# Mutations in a nanobody against a bacterial KTSC domain-containing protein

The target, a KTSC domain-containing protein from bacteria: MVRSEAFTIEVAGEAIGIVVAQKRGFRFYASDSHFRHLEGQEFRSVADAERAARDLGRATSLPRTAGIAS

The starting nanobody, numbered sequentially along the chain: QVQLVESGGGLVQPGGSLRLSCVASGFTFSPSIIYYMGWFRQAPGKEREGLSLISNSPGGGTSYSDSVKGRFTISRDNAKNTVYLQMNSLKPEDTAVYYCVAYVITRLGSFDYWGQGTQVTVSS

A model of the two together, with the target as the first chain:
């Protein structure tokens, strides 16, 4: 039985890190350098970590906002 | 078939150092497999505590629980499937059983593997 305290974090179908359960929350460990900013950050839930990773992935791949220069 | 074997534990005086090793075997490595290896510890009467993990991916970083940050350093040798924990400035509160852990991510799911643990005792 695979009952794990670690959960894969994916962005655009690619595994870019995991979160590991701590006493109060989840600590992020990156496997992709674009997501290294999140390394060691703690989140209240896996969903929060997923959202943070999606936001970071979007920000790093999009042009400056002021509209959709892309 | 995956096995994790810890070594390097023992008795040490406060302020001393120890280096733990964890050798993994039974992995079939391929480019599509990402894994993290690292360390947890559990002291008597306390919940286990995650200390640090390191990815086999060159894009991974390192981070540490606040209780050991600045004193402990994780490193890896991918050719030997080994991770290390250098423990400096040891304190009595570092006394615990130290477990090696591996989290393996495959297309079929994720799996965790644990070593049997090695005792570290910091006492004068």
């Amino acid at each position: 039985m695979v009952r794990s305290e670690a959960f894969t974090i994916e962005v655009a179908g690619e595994a870019i890190g995991i979160v590991v359960a701590q006493k109060r929350g989840f600590r992020f460990y990156a496997s992709d350098s674009h997501f290294r900013h999140l390394e060691g950050q703690e989140f209240r839930s896996v969903a929060d970590a997923e959202r943070a990773a999606r936001d970071l992935g979007r920000a790093t791949s999009l042009p400056r906002t002021a509209g959709i220069a892309s | 078939q995956v096995q994790l074997v810890e070594s390097g534990g023992g008795l040490v005086q406060p302020g001393g150092s120890l280096r733990l090793s964890c050798v993994a075997s039974g992995f079939t490595f391929s480019p599509s497999i990402i894994y993290y290896m690292g360390w947890f510890r559990q002291a008597p009467g306390k919940e286990r505590e995650g200390l640090s993990l390191i990815s086999n991916s060159p894009g991974g970083g390192t981070s540490y629980s606040d209780s050991v940050k600045g004193r402990f350093t994780i490193s890896r040798d991918n050719a030997k499937n080994t991770v290390y924990l250098q423990m400096n400035s040891l304190k009595p509160e570092d006394t615990a059983v130290y477990y090696c852990v591996a989290y393996v991510i495959t297309r079929l799911g994720s799996f965790d593997y644990w070593g049997q643990g090695t005792q570290v005792t910091v006492s004068s």

All structures and outcomes described here were computed, and none was measured in an experiment.

## p.Gly61Lys

Binding was predicted to worsen with p.Gly61Lys, so the starting design remained the template, the best design so far. In the binder's CDR2, Gly61 had only grazed target Ala30, Arg36 and Glu39, and with lysine there the complex could not be modelled reliably. A positive charge near the target's Arg36 may have been unwelcome, although its acidic Glu39 was also close.

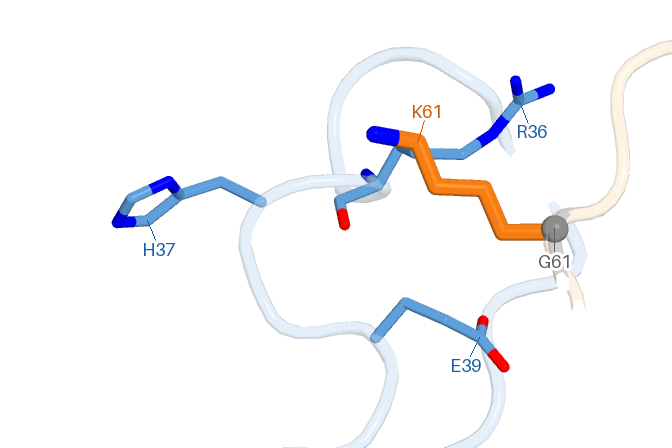
Close-up of p.Gly61Lys laid onto the template's pose, with the old residue in gray, the new side chain in orange and target Arg36, His37 and Glu39 in blue. The close-ups each come from a single predicted structure, whose polar contacts are dashed; the description keeps to bonds found in a majority of the models.

## p.Tyr103Pro

In terms of predicted binding, p.Tyr103Pro was a large step backward from the template. The CDR3 tyrosine had rested against target Ala6, Ile18 and Val20, a hydrophobic patch on the strands, whereas the variant had no dependable pose. Proline removed both the ring and a backbone NH, probably uncovering the patch and perhaps distorting CDR3.

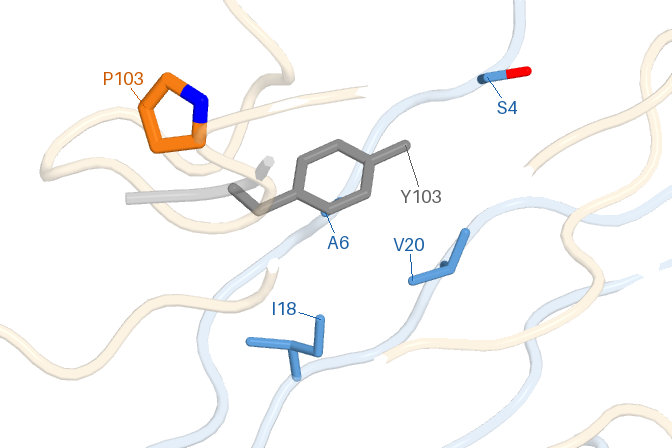
The p.Tyr103Pro mutation beside target Ser4, Ala6, Ile18 and Val20.

## p.Leu53Ser

Against the template, the p.Leu53Ser variant lost heavily on predicted affinity. Leu53, in the binder's CDR2, had leaned on target Tyr29, and no convincing complex emerged with serine. The small, polar side chain was presumably a poor substitute for leucine's nonpolar surface.

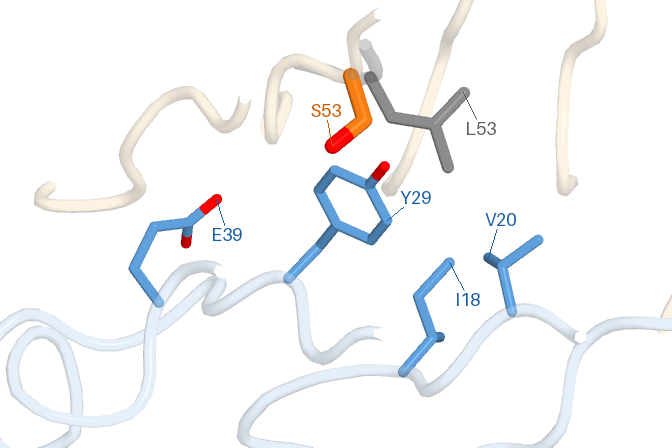
The p.Leu53Ser variant overlaid on the template's pose, with target Ile18, Val20, Tyr29 and Glu39.

## p.Leu53Phe

Relative to the template, p.Leu53Phe was predicted to strongly disfavor complex formation. Phenylalanine kept the position facing target Tyr29 hydrophobic, yet the binder could not be placed with confidence. This suggested that shape mattered too, with a rigid ring unable to fit where the branched leucine had.

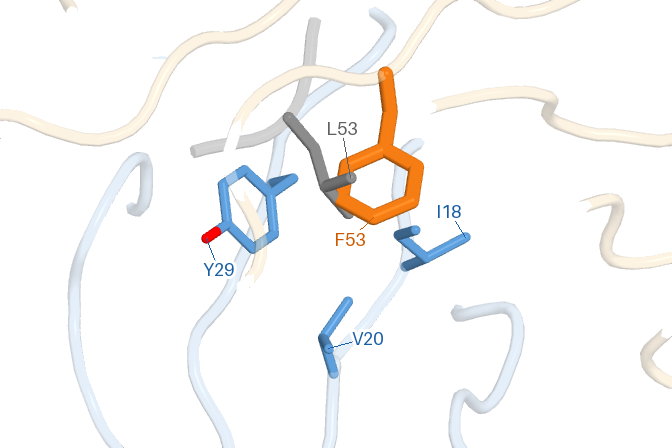
The p.Leu53Phe mutation with target Ile18, Val20 and Tyr29.

## p.Gly60Glu

In the predictions, p.Gly60Glu rendered the binder less potent at binding the target. The backbone of this CDR2 glycine had been hydrogen-bonded to target Arg36. Glutamate might have paired with that arginine, but the variant gave no trustworthy pose, perhaps because the loop relied on backbone angles that glycine adopts most easily.

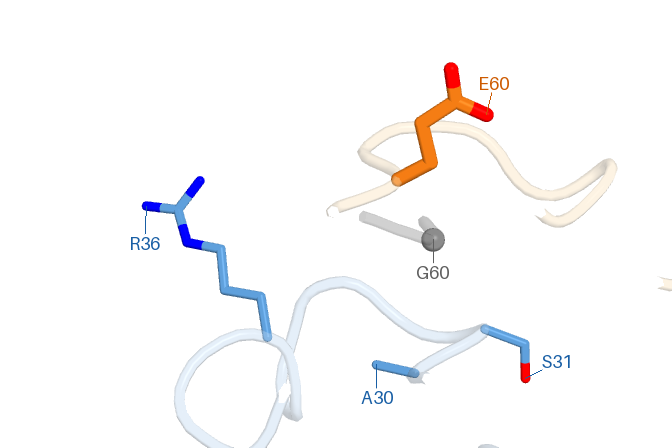
The p.Gly60Glu mutation near target Ala30, Ser31 and Arg36.

## p.Ser110Met

The computed verdict on p.Ser110Met was that it strongly stabilized binding, and this variant became the template. The CDR3 serine had hardly reached target Thr8, whereas methionine lay against target Ala6 and Phe7. The binder's Ile105 also picked up a contact with target Ala15. The longer, flexible, nonpolar side chain probably extended the hydrophobic contact between CDR3 and the target's strands.

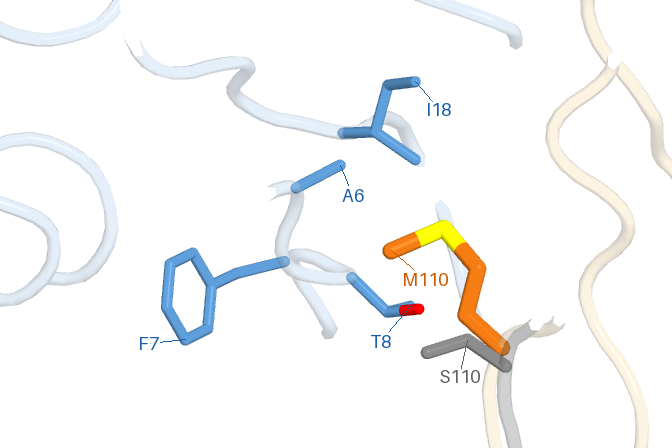
The p.Ser110Met mutation with target Ala6, Phe7, Thr8 and Ile18.

## p.Leu53Lys

Predicted binding worsened sharply when p.Leu53Lys was added to the new template. With the leucine that met target Tyr29 replaced, the modelling settled on no reliable arrangement. Lysine has a nonpolar stem, but burying its charged tip at this contact would likely have been costly.

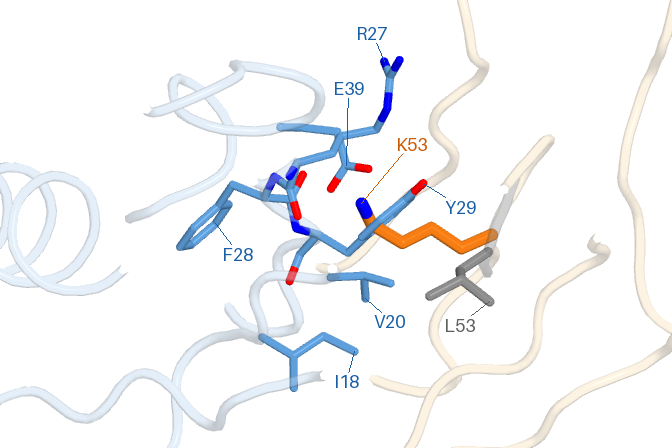
The p.Leu53Lys variant superposed on the template's pose, with target Ile18, Val20, Arg27, Phe28, Tyr29 and Glu39.

## p.Leu53Met

For modelled binding, p.Leu53Met was a step backward from the template. Methionine still touched target Tyr29, but the binder's Tyr103 and Ile105 both lost contact with target Ile18. An unbranched chain may have seated the binder slightly differently, so that a conservative change in CDR2 was felt in CDR3.

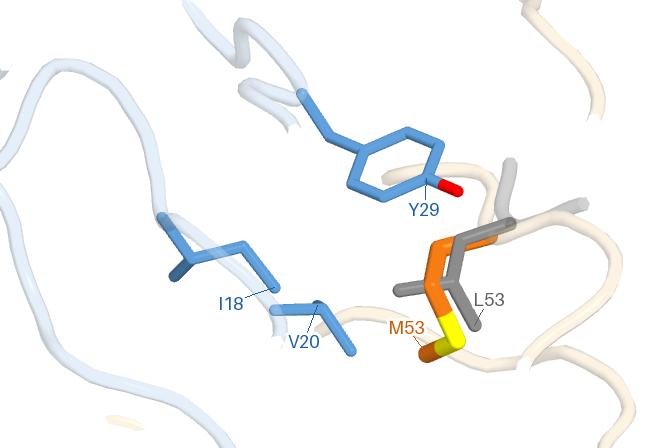
The p.Leu53Met mutation beside target Ile18, Val20 and Tyr29.

## p.Tyr103Thr

Against the template, the p.Tyr103Thr variant lost by a wide margin on computed affinity. In this template the tyrosine had covered target Ala6, Ile18 and Val20 and formed a hydrogen bond to the backbone of target Ser4. Threonine yielded no credible pose. It offered a hydroxyl too, but was probably much too short to span the patch.

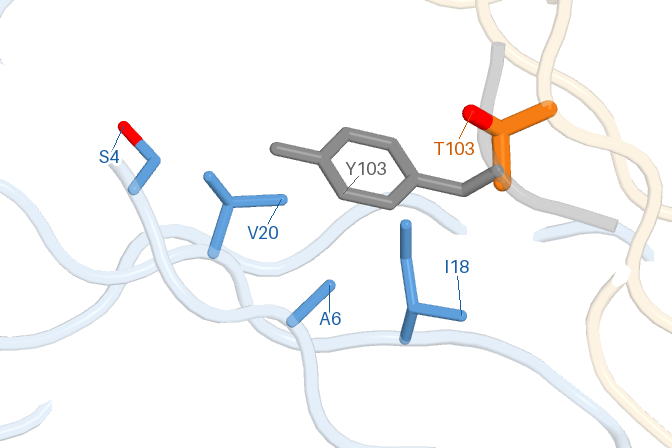
The p.Tyr103Thr mutation with target Ser4, Ala6, Ile18 and Val20.

## p.Tyr36Phe

Relative to the template, p.Tyr36Phe was predicted to favor complex formation, and it was carried forward alongside p.Ser110Met. The CDR1 tyrosine had contacted target Gly17, Ile18, Tyr29, Ala30 and Ser31, with hydrogen bonds to the backbone of Tyr29 and to both the backbone and side chain of Ser31. Phenylalanine gave up those bonds and the Gly17 contact but kept the remaining packing.

The contacts alone did not explain the gain. One possibility is that the hydroxyl's hydrogen bonds had not repaid the cost of removing it from water.

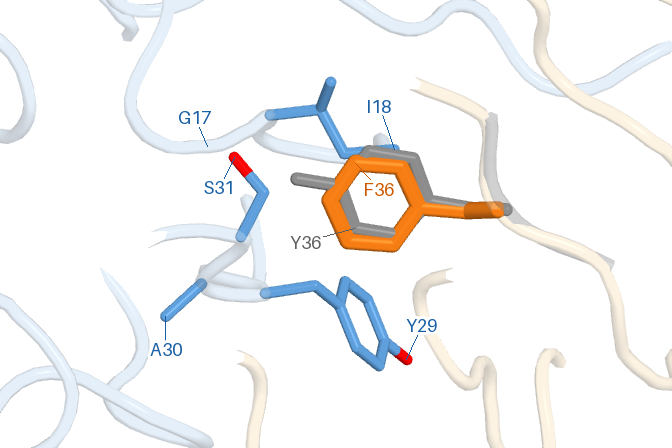
The p.Tyr36Phe mutation among target Gly17, Ile18, Tyr29, Ala30 and Ser31.

## p.Pro58Ala

The p.Pro58Ala mutation left the binder neither more nor less potent in predicted binding, and it was not kept. Like proline, alanine at this CDR2 position hydrogen-bonded to target Arg36 through its backbone, which may explain why the side chain mattered so little. A new contact between the binder's framework Arg48 and target Ser4 brought no evident benefit.

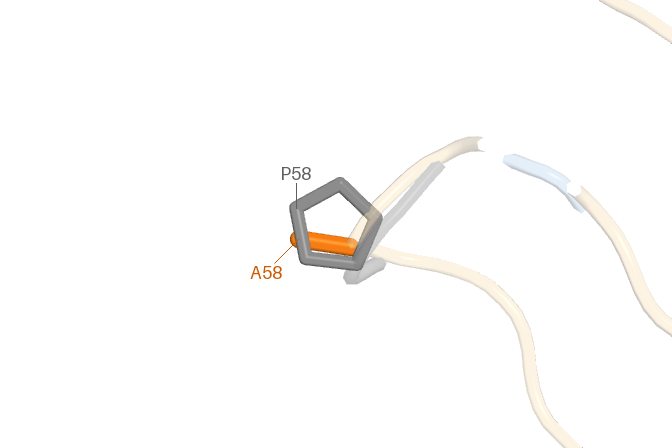
The p.Pro58Ala mutation, with no target residue close enough to be drawn.

## p.Tyr103Phe

For p.Tyr103Phe, the prediction came out as destabilizing for binding. The ring still met target Ala6 and Ile18 but exchanged Val20 for Glu5. The binder's Arg48 gained a salt bridge to target Glu5, while its Phe40 lost contact with target Ser4 and its Pro58 lost the hydrogen bond to target Arg36. The tyrosine hydroxyl may therefore have helped to position the ring, and the new salt bridge apparently did not compensate.

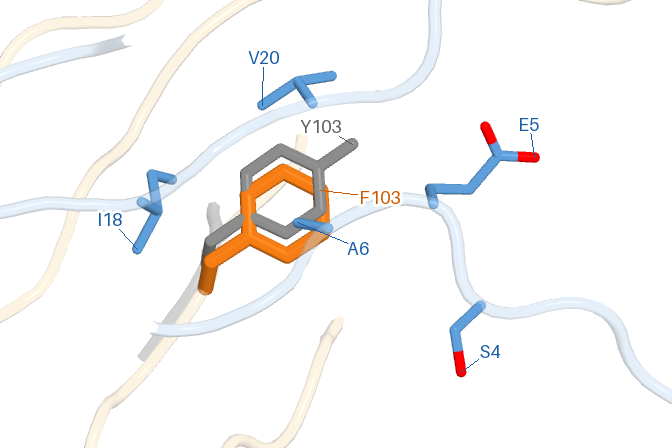
The p.Tyr103Phe mutation with target Ser4, Glu5, Ala6, Ile18 and Val20.

## p.Gly61Leu

Predicted binding held with p.Gly61Leu, and the template stayed as it was. Leucine packed against target Arg36 and Glu39, which glycine had only brushed, and binder Ile34 reached target Ala15. In exchange, binder Ser57 stopped packing against target Ser31, and the backbone hydrogen bonds from binder Pro58 to target Arg36 and from binder Gly59 to target Ser33 disappeared. Gains and losses seemed to cancel. Lysine's poorer result here, on an earlier template, may thus have reflected charge more than bulk.

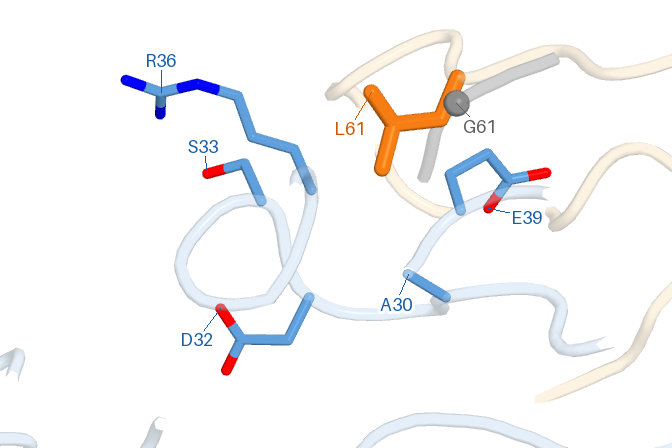
The p.Gly61Leu mutation near target Ala30, Asp32, Ser33, Arg36 and Glu39.

## p.Pro58Asn

In terms of computed binding, p.Pro58Asn was neither a gain nor a loss, so the template kept its proline. The backbone hydrogen bond to target Arg36 persisted, and the new amide side chain found no partner on the target.

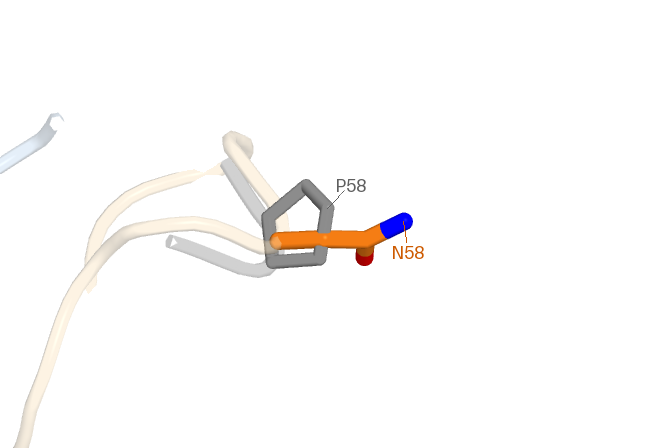
The p.Pro58Asn mutation, with no target residue within drawing range.

## p.Pro58Asp

The p.Pro58Asp variant roughly tied with the template on predicted affinity and was not adopted. Aspartate preserved the backbone bond to target Arg36 without forming a salt bridge to it. As with alanine and asparagine, the side chain probably pointed away from the target.

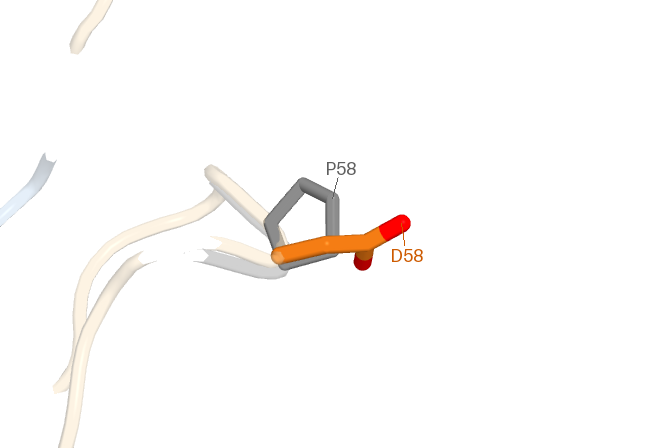
The p.Pro58Asp mutation, with no target residue near enough to show.

## p.Ser55Phe

Relative to the template, p.Ser55Phe disfavored complex formation in the modelling. Phenylalanine kept this CDR2 position in contact with target Ser31, but the binder's Ser57 lost both its packing and its hydrogen bond there. The bond from binder Pro58 to target Arg36 went as well. The bulky ring plausibly pushed the neighboring part of the loop off the surface.

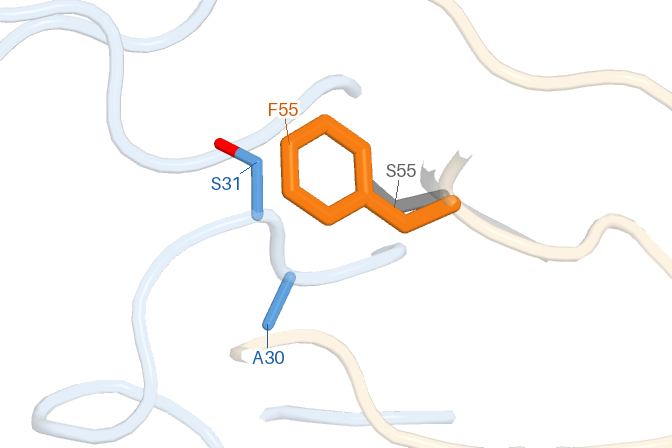
The p.Ser55Phe mutation beside target Ala30 and Ser31.

## The final design: p.Tyr36Phe with p.Ser110Met

The best design combined p.Tyr36Phe and p.Ser110Met. Its interface was modelled with confidence, and it was predicted to bind far better than the starting nanobody.

Its sequence was: QVQLVESGGGLVQPGGSLRLSCVASGFTFSPSIIYFMGWFRQAPGKEREGLSLISNSPGGGTSYSDSVKGRFTISRDNAKNTVYLQMNSLKPEDTAVYYCVAYVITRLGMFDYWGQGTQVTVSS

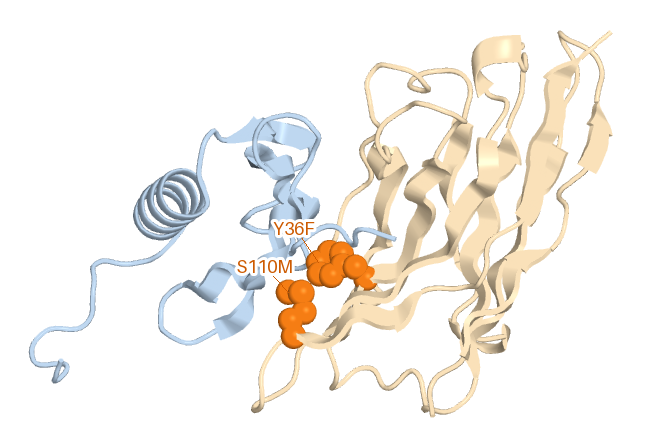
The whole final complex, with the target in pale blue, the binder in pale orange and the side chains introduced by p.Tyr36Phe and p.Ser110Met as orange spheres.

The predictions favored a binder that covered the target's strands with well-fitted, largely nonpolar side chains. In CDR3, that meant tyrosine at 103 over target Ala6, Ile18 and Val20, and methionine at 110 reaching target Ala6, Phe7, Thr8 and Ile18. Around target Tyr29, it meant phenylalanine at binder position 36 and leucine at 53. The value of an aromatic hydroxyl depended on the site, since it was better removed at 36 and retained at 103. The binder's Ile105 and framework Phe40, Arg48 and Ser63 also made contacts, but were never varied.

Along target Ser31, Ser33 and Arg36, the favored CDR2 kept small residues at 55 and 60, with hydrogen bonds from Ser57 and the backbones of residues 58 and 59. Binder position 58 accepted alanine, asparagine or aspartate, and 61 accepted leucine, all without predicted gain. The predictions argued against a bulky ring at 55, glutamate at 60 and lysine at 61, and most firmly against replacing the binder's Leu53 or Tyr103, where even close chemical relatives fell short.